Side-chain edits in a nanobody against a bacterial monooxygenase

A largely helical protein surface that mixes charged side chains with small nonpolar patches poses a double problem: a binder must cover the nonpolar atoms while leaving each charge with water or a partner. The site considered here was such a surface, on an antibiotic biosynthesis monooxygenase from Gammaproteobacteria. All structures and all effects of edits were computed predictions rather than measurements.

Target sequence: MSFWTMLMIKPQDGNGEAAAQAHIKRRCVEEAAETIPGFLHGETMLSAEDPDLFCVMCTWVDEAAYKEWQNSPVRAKQSEDLADVITGEIKTLSFNSIHTVAPTRD

Starting nanobody (VHH) sequence: QVQLQESGGGLVQAGGSLRLSCAASGNISSNDFLGWYRQAPGKEREFVAGIARGSTYYADSVKGRFTISRDNAKNTVYLQMNSLKPEDTAVYYCAAVEADRYTRYWGQGTQVTVSS

Computed backbone of the complex, before any changes:
């Protein structure tokens, strides 16, 4: 069963799109994909309800793949490079996938 | 909630050595980025060296002369500075960034002065 993570960021300066673009420009999600064989998918999303909030959602083959990312110095270096560029309220949530549905369309 | 306390600064002659220490307290782990910055009078604060999970990073101006290391049991990062030059004179600041938190914490700094 896949493992899902959500990095939720609400920048202190109230500009979620600018912060998301800085994160994209730094290639943070691309580096996770390049570094961790168990990385599956990543997406950077702006909240439809709160223009100051963005989320990076990633999926991993299992929790061990995500732990490998957490232990990577690549992840720590990204945070160093984005320090003082991205600020504010930050929350990380993680989930085990237990049911998956895709349409069966012809 | 990370606090950083530097020590080991002082006056040393060119060509000499000095070892800086930074004790970290609070919620910091081996996965976080710890490092050293410096600021000379009239200049901007600049990166010197950093460490995360055993990987080390150095500014070009200090490569081969400075060595960063970390003692996880003591939660302390060290900067061994060899072959010191007058250009290394600055206030040296310990810094920490929690991974995926992007907030940088600073120590109060320690003065390093290298005389000719």
């Amino acid at each position: 069963m896949s493992f899902w993570t959500m990095l939720m960021i609400k920048p202190q300066d109230g500009n979620g799109e600018a912060a998301a673009q800085a994160h994209i420009k730094r290639r943070c999600v691309e580096e996770a994909a390049e570094t961790i064989p168990g990385f599956l998918h990543g997406e950077t999303m702006l909240s439809a309800e709160d223009p100051d909030l963005f989320c990076v959602m990633c999926t991993w083959v299992d929790e061990a793949a995500y732990k490998e990312w957490q232990n990577s110095p690549v992840r720590a270096k990204q945070s160093e490079d984005l320090a003082d560029v991205i600020t504010g309220e930050i929350k990380t949530l993680s989930f085990n996938s237990i049911h998956t549905v895709a349409p069966t369309r012809d | 909630q990370v606090q950083l306390q530097e020590s080991g600064g002082g006056l040393v002659q060119a060509g000499g050595s000095l070892r800086l220490s930074c004790a970290a307290s609070g919620n910091i782990s081996s996965n976080d980025f710890l490092g050293w910055y410096r600021q000379a009078p009239g200049k901007e604060r600049e990166f010197v060296a950093g460490i995360a999970r055993g990987s080390t990073y150095y500014a070009d101006s200090v490569k081969g002369r400075f060595t960063i290391s970390r003692d996880n049991a003591k939660n302390t990062v060290y900067l061994q500075m060899n072959s010191l030059k007058p250009e290394d004179t600055a206030v040296y600041y310990c810094a920490a960034v929690e991974a995926d938190r992007y907030t940088r914490y600073w120590g109060q700094g320690t003065q390093v002065t290298v005389s000719s």

Numbering ran sequentially along each chain, without an antibody scheme, and residues belong to the binder unless marked as the target's. At the start, CDR1 and CDR2 met the target between Q70 and E80, framework Y37 hydrogen-bonded to target E80, and CDR3 reached from target R75 to target I90. This nanobody was the first working design, meaning the best so far, on which each trial was built and against which it was judged.

Trial 1 made Y57→W + T103→K. Y57 in CDR2 had rested against target K77, while T103 in CDR3 had no lasting contact. As a result of these edits, predicted affinity increased, and both entered the working design. W57 covered target P73 as well as K77, N31 gained packing against target N71, and K103 found no steady partner. The larger ring plausibly bridged the proline and the hydrocarbon stem of the lysine, although neither edit was tested alone.

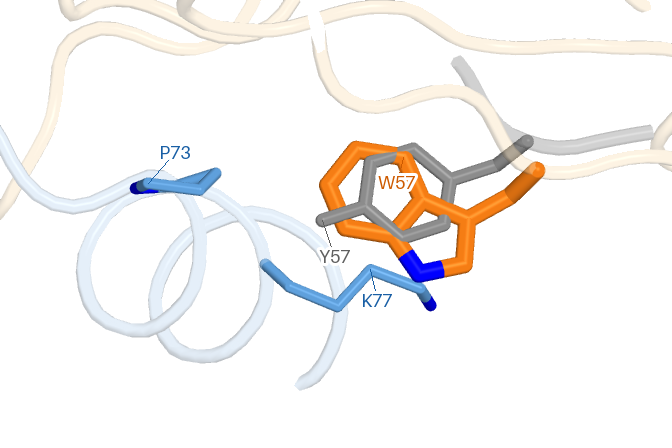
Y57→W beside target P73 and K77, with the old side chain in gray, the new one in orange and target residues in blue. Only one of the repeated predictions is pictured each time, with dashes for its possible hydrogen bonds; the text follows the consensus of the predictions, so the two can differ.

Trial 2 made S55→T + R101→S. S55 had touched target P73, and R101 had hydrogen-bonded to the backbone of target I90. It seemed from the prediction that the pair left affinity far lower, and the working design was retained. The variant could not be placed reliably on the target. Serine is probably too short to make the arginine's hydrogen bond, which may have mattered in this background.

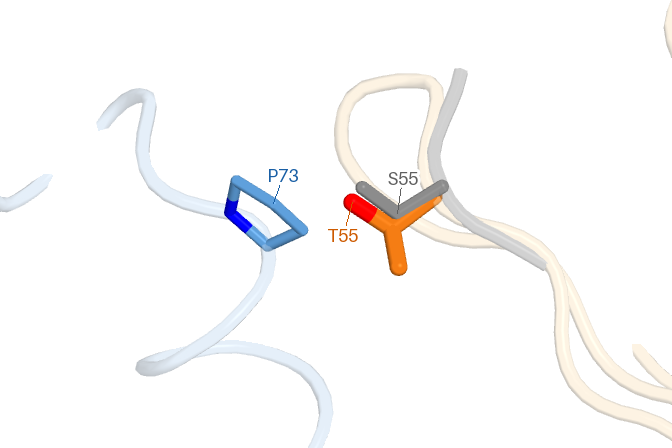
S55→T near target P73, overlaid on the earlier design's pose.

Trial 3 introduced N31→D + Y102→D. N31 had packed against and hydrogen-bonded to target N71, and Y102 had lain among target S79, L82, I86 and I90. Binding was predicted to be greatly weakened relative to the working design, and the edits were dropped. No dependable binding geometry emerged. A carboxylate would be a poor replacement for a ring among leucine and isoleucine side chains, though D31 may also have contributed.

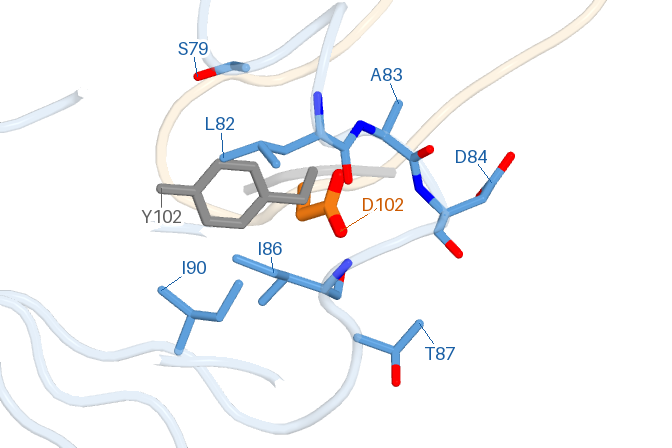
Y102→D near target S79, L82, I86 and I90, overlaid on the earlier design's pose.

Trial 4 changed CDR1 with D32→E + F33→Y. D32 had only grazed target A76, whereas F33 had sat against target A76, K77 and E80. The modelled complex held together far less tightly than that of the working design, which stayed in place. The variant's orientation was uncertain. Either an added hydroxyl in a close-fitting spot or a longer acid near target E80 could have been responsible.

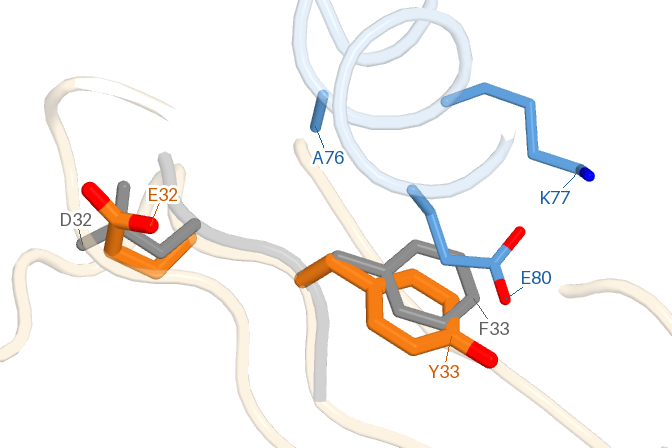
F33→Y and D32→E with target A76, K77 and E80, overlaid on the earlier design's pose.

Trial 5 changed CDR3 with A99→Y + R101→Y. A99 had touched target R75, and R101 had bonded to the backbone of target I90. Once these edits were introduced, the nanobody became a far weaker predicted binder, and neither was kept. With no trustworthy model of the complex, crowding of the loop by two rings remained only a possible cause.

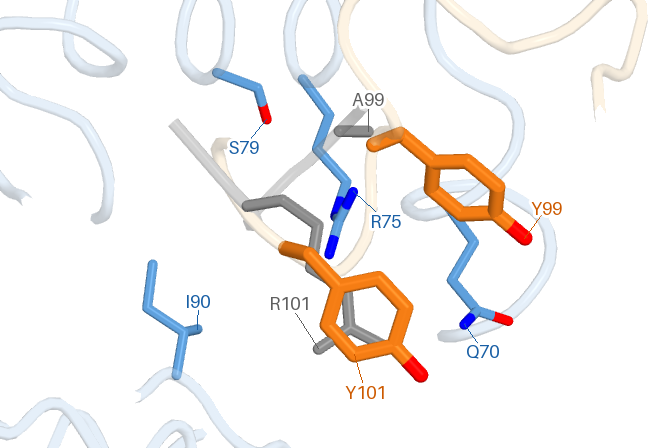
A99→Y and R101→Y with target Q70, R75, S79 and I90.

Trial 6 combined F33→Y + S55→W, at residues that had met target A76, K77 and E80, and target P73, respectively. As a result, computed affinity fell sharply, and the variant was discarded. Its contacts could not be established. Both edits enlarged side chains already touching the target, so a lack of room was plausible.

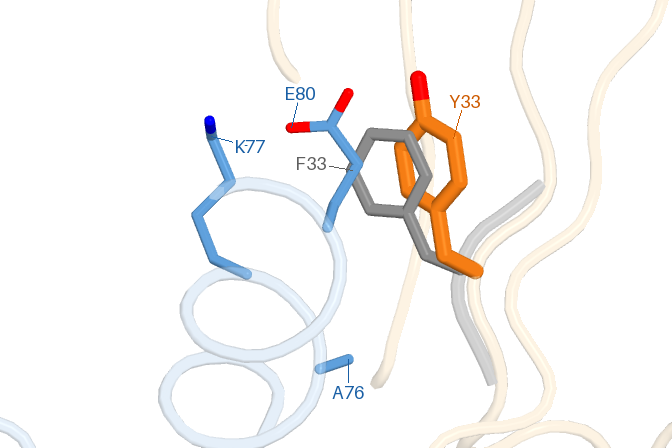
F33→Y with target A76, K77 and E80, overlaid on the earlier design's pose.

Trial 7 tested F33→Y + A99→L. F33 had lain on the helix bearing target K77 and E80, and A99 against target R75. The edits appeared to leave predicted affinity much lower, so the working design stood. No reliable arrangement was found. Tyrosine at position 33 had now accompanied three large losses with different partners, which cast suspicion on it without isolating it.

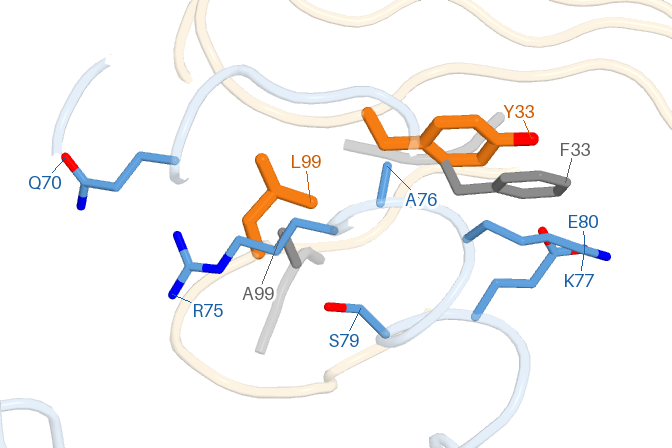
A99→L and F33→Y with target R75, A76, K77 and E80.

Trial 8 tested N31→S + S55→T. N31 had hydrogen-bonded to target N71, and S55 had rested on target P73. Binding was predicted to improve relative to the working design, and both edits were adopted. S31 and T55 preserved those contacts, while R53 gained a hydrogen bond to target N71 and Y102 gained one to target H23. R53 lost its packing against target P73, V97 its contact with target A83, and R101 its bond to target I90. Threonine's extra methyl group may have suited the proline ring, but the changes were too dispersed to assign a cause. Evidently T55, also present in trial 2, was not harmful in every setting.

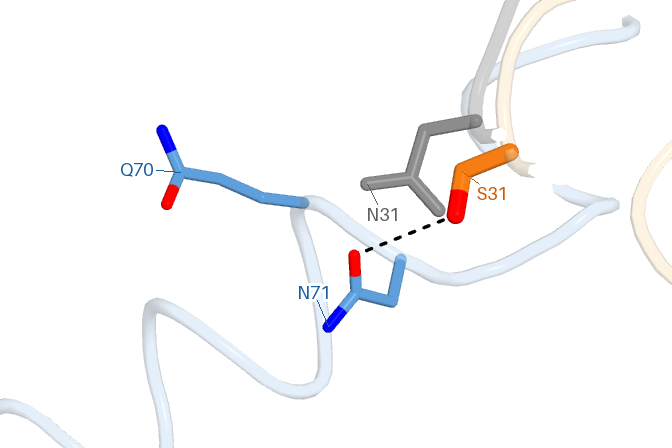
N31→S beside target Q70 and N71.

Trial 9 made R53→L + E98→Y + R101→S. R53 in CDR2 had packed against and bonded to target N71, E98 in CDR3 had no stable contact, and R101 now only brushed target I90. The resulting complex was predicted to be far tighter, and all three edits joined the working design. L53 spread across target N71, S72 and P73, while Y98 and S101 lay at the fringe, by target S79 and I90 respectively. V97 regained target A83, S31 lost its bond and packing with target N71, and A52 eased away from target P73.

Leucine plausibly gave the proline region a better nonpolar cover, though removing E98 could also have reduced repulsion from the target's acids. S101 may have been acceptable here, in contrast to trial 2, because the arginine's hydrogen bond had already gone.

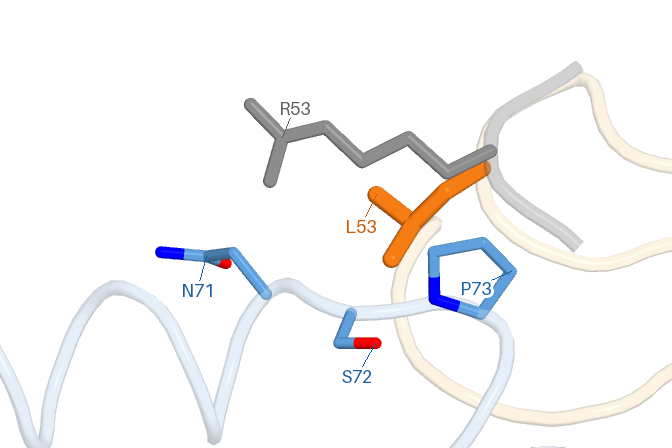
R53→L beside target N71, S72 and P73.

Trial 10 changed CDR2 with A52→I + L53→F. A52 had skimmed target P73 and A76, and L53 had covered target N71, S72 and P73. With the pair introduced, the nanobody became a much weaker binder in the prediction, and the edits were set aside. Its placement was unresolved. Two bulkier neighbors may have exceeded the space around the proline.

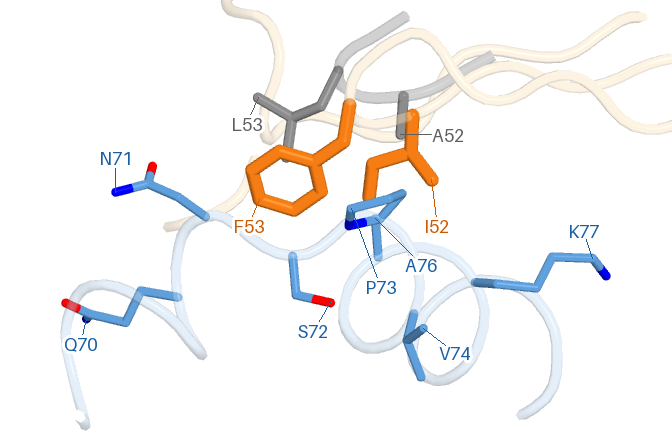
L53→F and A52→I with target N71, S72, P73 and A76, overlaid on the earlier design's pose.

Trial 11 introduced S31→W + L53→W. S31 had made glancing contact with target Q70, N71 and A76, and L53 had spanned target N71 to P73. As a result, expected affinity decreased greatly, and the working design was unchanged. W31 remained peripheral. W53 packed against target N71 and P73 and hydrogen-bonded to the backbone of that N71, but no longer packed against target S72. These modest differences did not explain so large a loss.

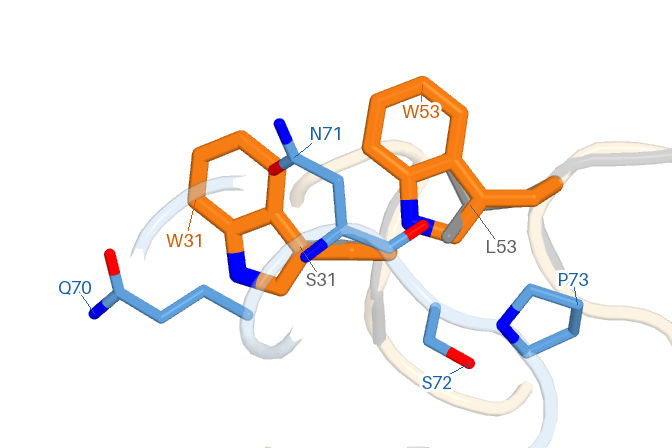
L53→W and S31→W with target Q70, N71, S72 and P73.

Trial 12 combined F33→H + T55→Y. F33 had pressed against target K77 and E80, and T55 against target P73. The pair seemed to leave computed affinity far lower and was not carried forward. No dependable structure resulted. Histidine may have been too polar to replace the phenyl ring, or tyrosine too large at position 55, as tryptophan may have been earlier.

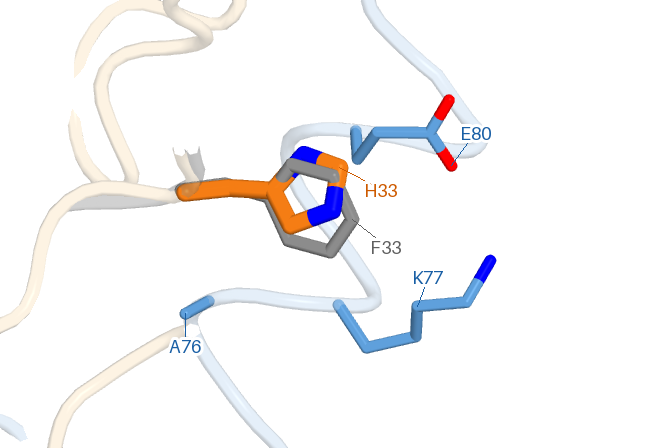
F33→H with target A76, K77 and E80, overlaid on the earlier design's pose.

Trial 13 made F33→Y + S101→Q. F33 had contacted target K77 and E80, and S101 had scarcely reached target I90. Predicted binding was much weakened relative to the working design, which was retained. Y33 kept its packing with target E80 but not K77, and Q101 only brushed target S79 and I90. V97 lost target A83, and D100 lost its salt bridge to target R75. This suggested that accommodating the hydroxyl shifted the wider interface, although Q101 could have disturbed its neighbor D100 directly.

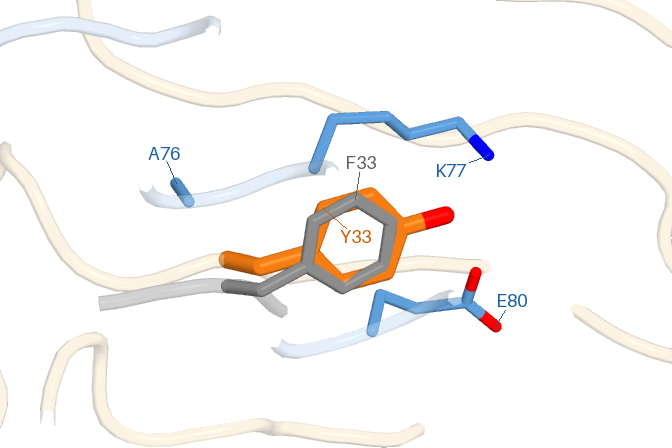
F33→Y beside target A76, K77 and E80.

Trial 14 tested F33→E + L53→F + A99→L. F33 had lain against target K77 and E80, L53 against target N71 to P73, and A99 loosely by target R75, A76 and S79. The complex was modelled as far less tight than the working design's, and the edits were rejected. New contacts could not be assigned. Glutamate beside target E80 would probably be repelled, and the other two edits had each appeared in an earlier large loss.

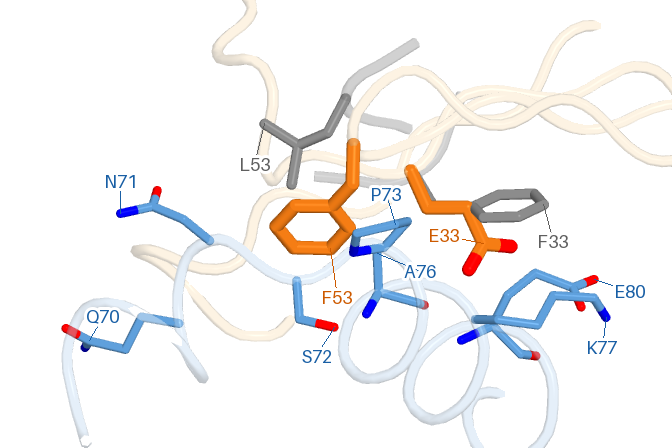
L53→F and F33→E with target N71, P73, K77 and E80, overlaid on the earlier design's pose.

Trial 15 introduced F33→N + W57→L + V97→E. F33 had met target K77 and E80, W57 target P73 and K77, and V97 target S79, E80 and A83. Once edited, the nanobody became a far weaker predicted binder, and the working design stood. No orientation was well supported. Likely costs included removing both rings from target K77 and placing an acid next to target E80.

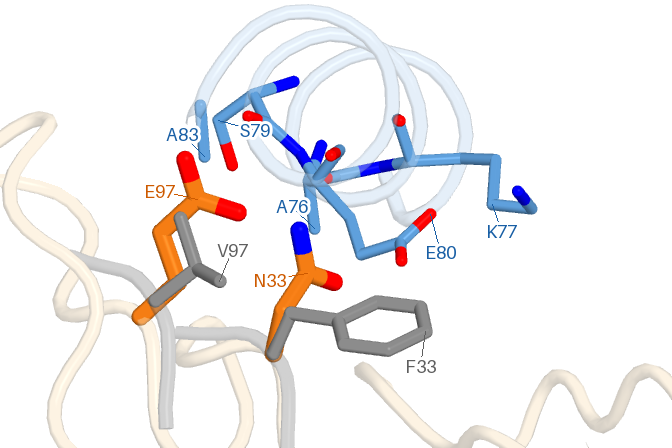
V97→E and F33→N with target K77, S79, E80 and A83, overlaid on the earlier design's pose.

Trial 16 made Y102→F + R104→Q. Y102 had covered target S79, L82, I86 and I90. R104 had formed salt bridges with target E80 and D84, bonded to the backbone of target E80 and touched target A83. As a result of the edits, predicted affinity dropped steeply, and neither was kept. The complex could not be modelled with confidence. Loss of charge pairing was the most natural explanation, but a role for the tyrosine hydroxyl was not excluded.

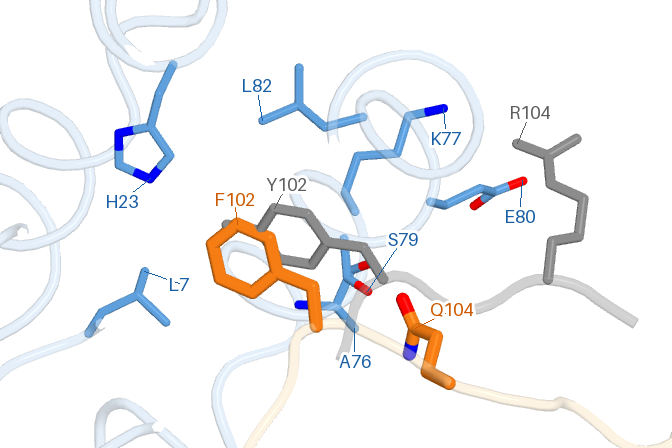
Y102→F and R104→Q with target L7, H23, S79, E80 and L82.

Trial 17 combined V97→G + A99→S + Y102→G. V97 had rested on target S79, E80 and A83, A99 had grazed target R75, A76 and S79, and Y102 had lain on target S79, L82, I86 and I90. The edits appeared to leave predicted affinity far lower and were discarded. The variant had no reliable placement. The glycines probably stripped away much of the CDR3 packing surface and made the loop more flexible.

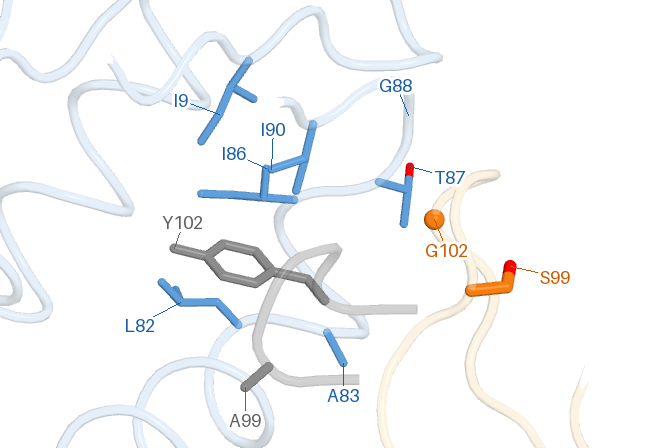
Y102→G and A99→S with target L82, A83, I86 and I90, overlaid on the earlier design's pose.

The best design overall was that of trial 9, carrying N31→S + R53→L + S55→T + Y57→W + E98→Y + R101→S + T103→K. Its interface was modelled with confidence, and it was predicted to bind far better than the starting nanobody.

Final sequence: QVQLQESGGGLVQAGGSLRLSCAASGNISSSDFLGWYRQAPGKEREFVAGIALGTTWYADSVKGRFTISRDNAKNTVYLQMNSLKPEDTAVYYCAAVYADSYKRYWGQGTQVTVSS

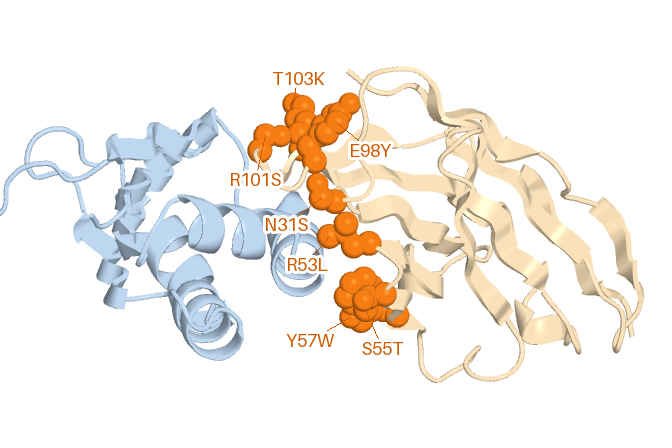
The whole final complex, with the target in pale blue, the binder in pale orange and side chains that differ from the start as orange spheres.

Taken together, the predictions favored a largely nonpolar cover around target P73, with leucine at binder position 53, a small residue such as threonine at 55, and tryptophan at 57 extending to target K77. Along the helix they favored retaining the phenyl ring of F33 against target K77 and E80, the compact V97 by target S79 and A83, and the aromatic Y102 on target L82, I86 and I90. The preferred design also paired the site's charges, with D100 at target R75, R104 at target E80 and D84, and a hydrogen bond from Y37 to target E80, although D100 and Y37 were never varied.

Because edits always came in groups, these preferences were inferences about individual positions. The predictions disfavored combinations that put a more polar residue at 33, even tyrosine, that added bulk at 52 or 99 or rings at 53 or 55, that placed acids or glycine at 97 or 102, or that removed the positive charge at 104.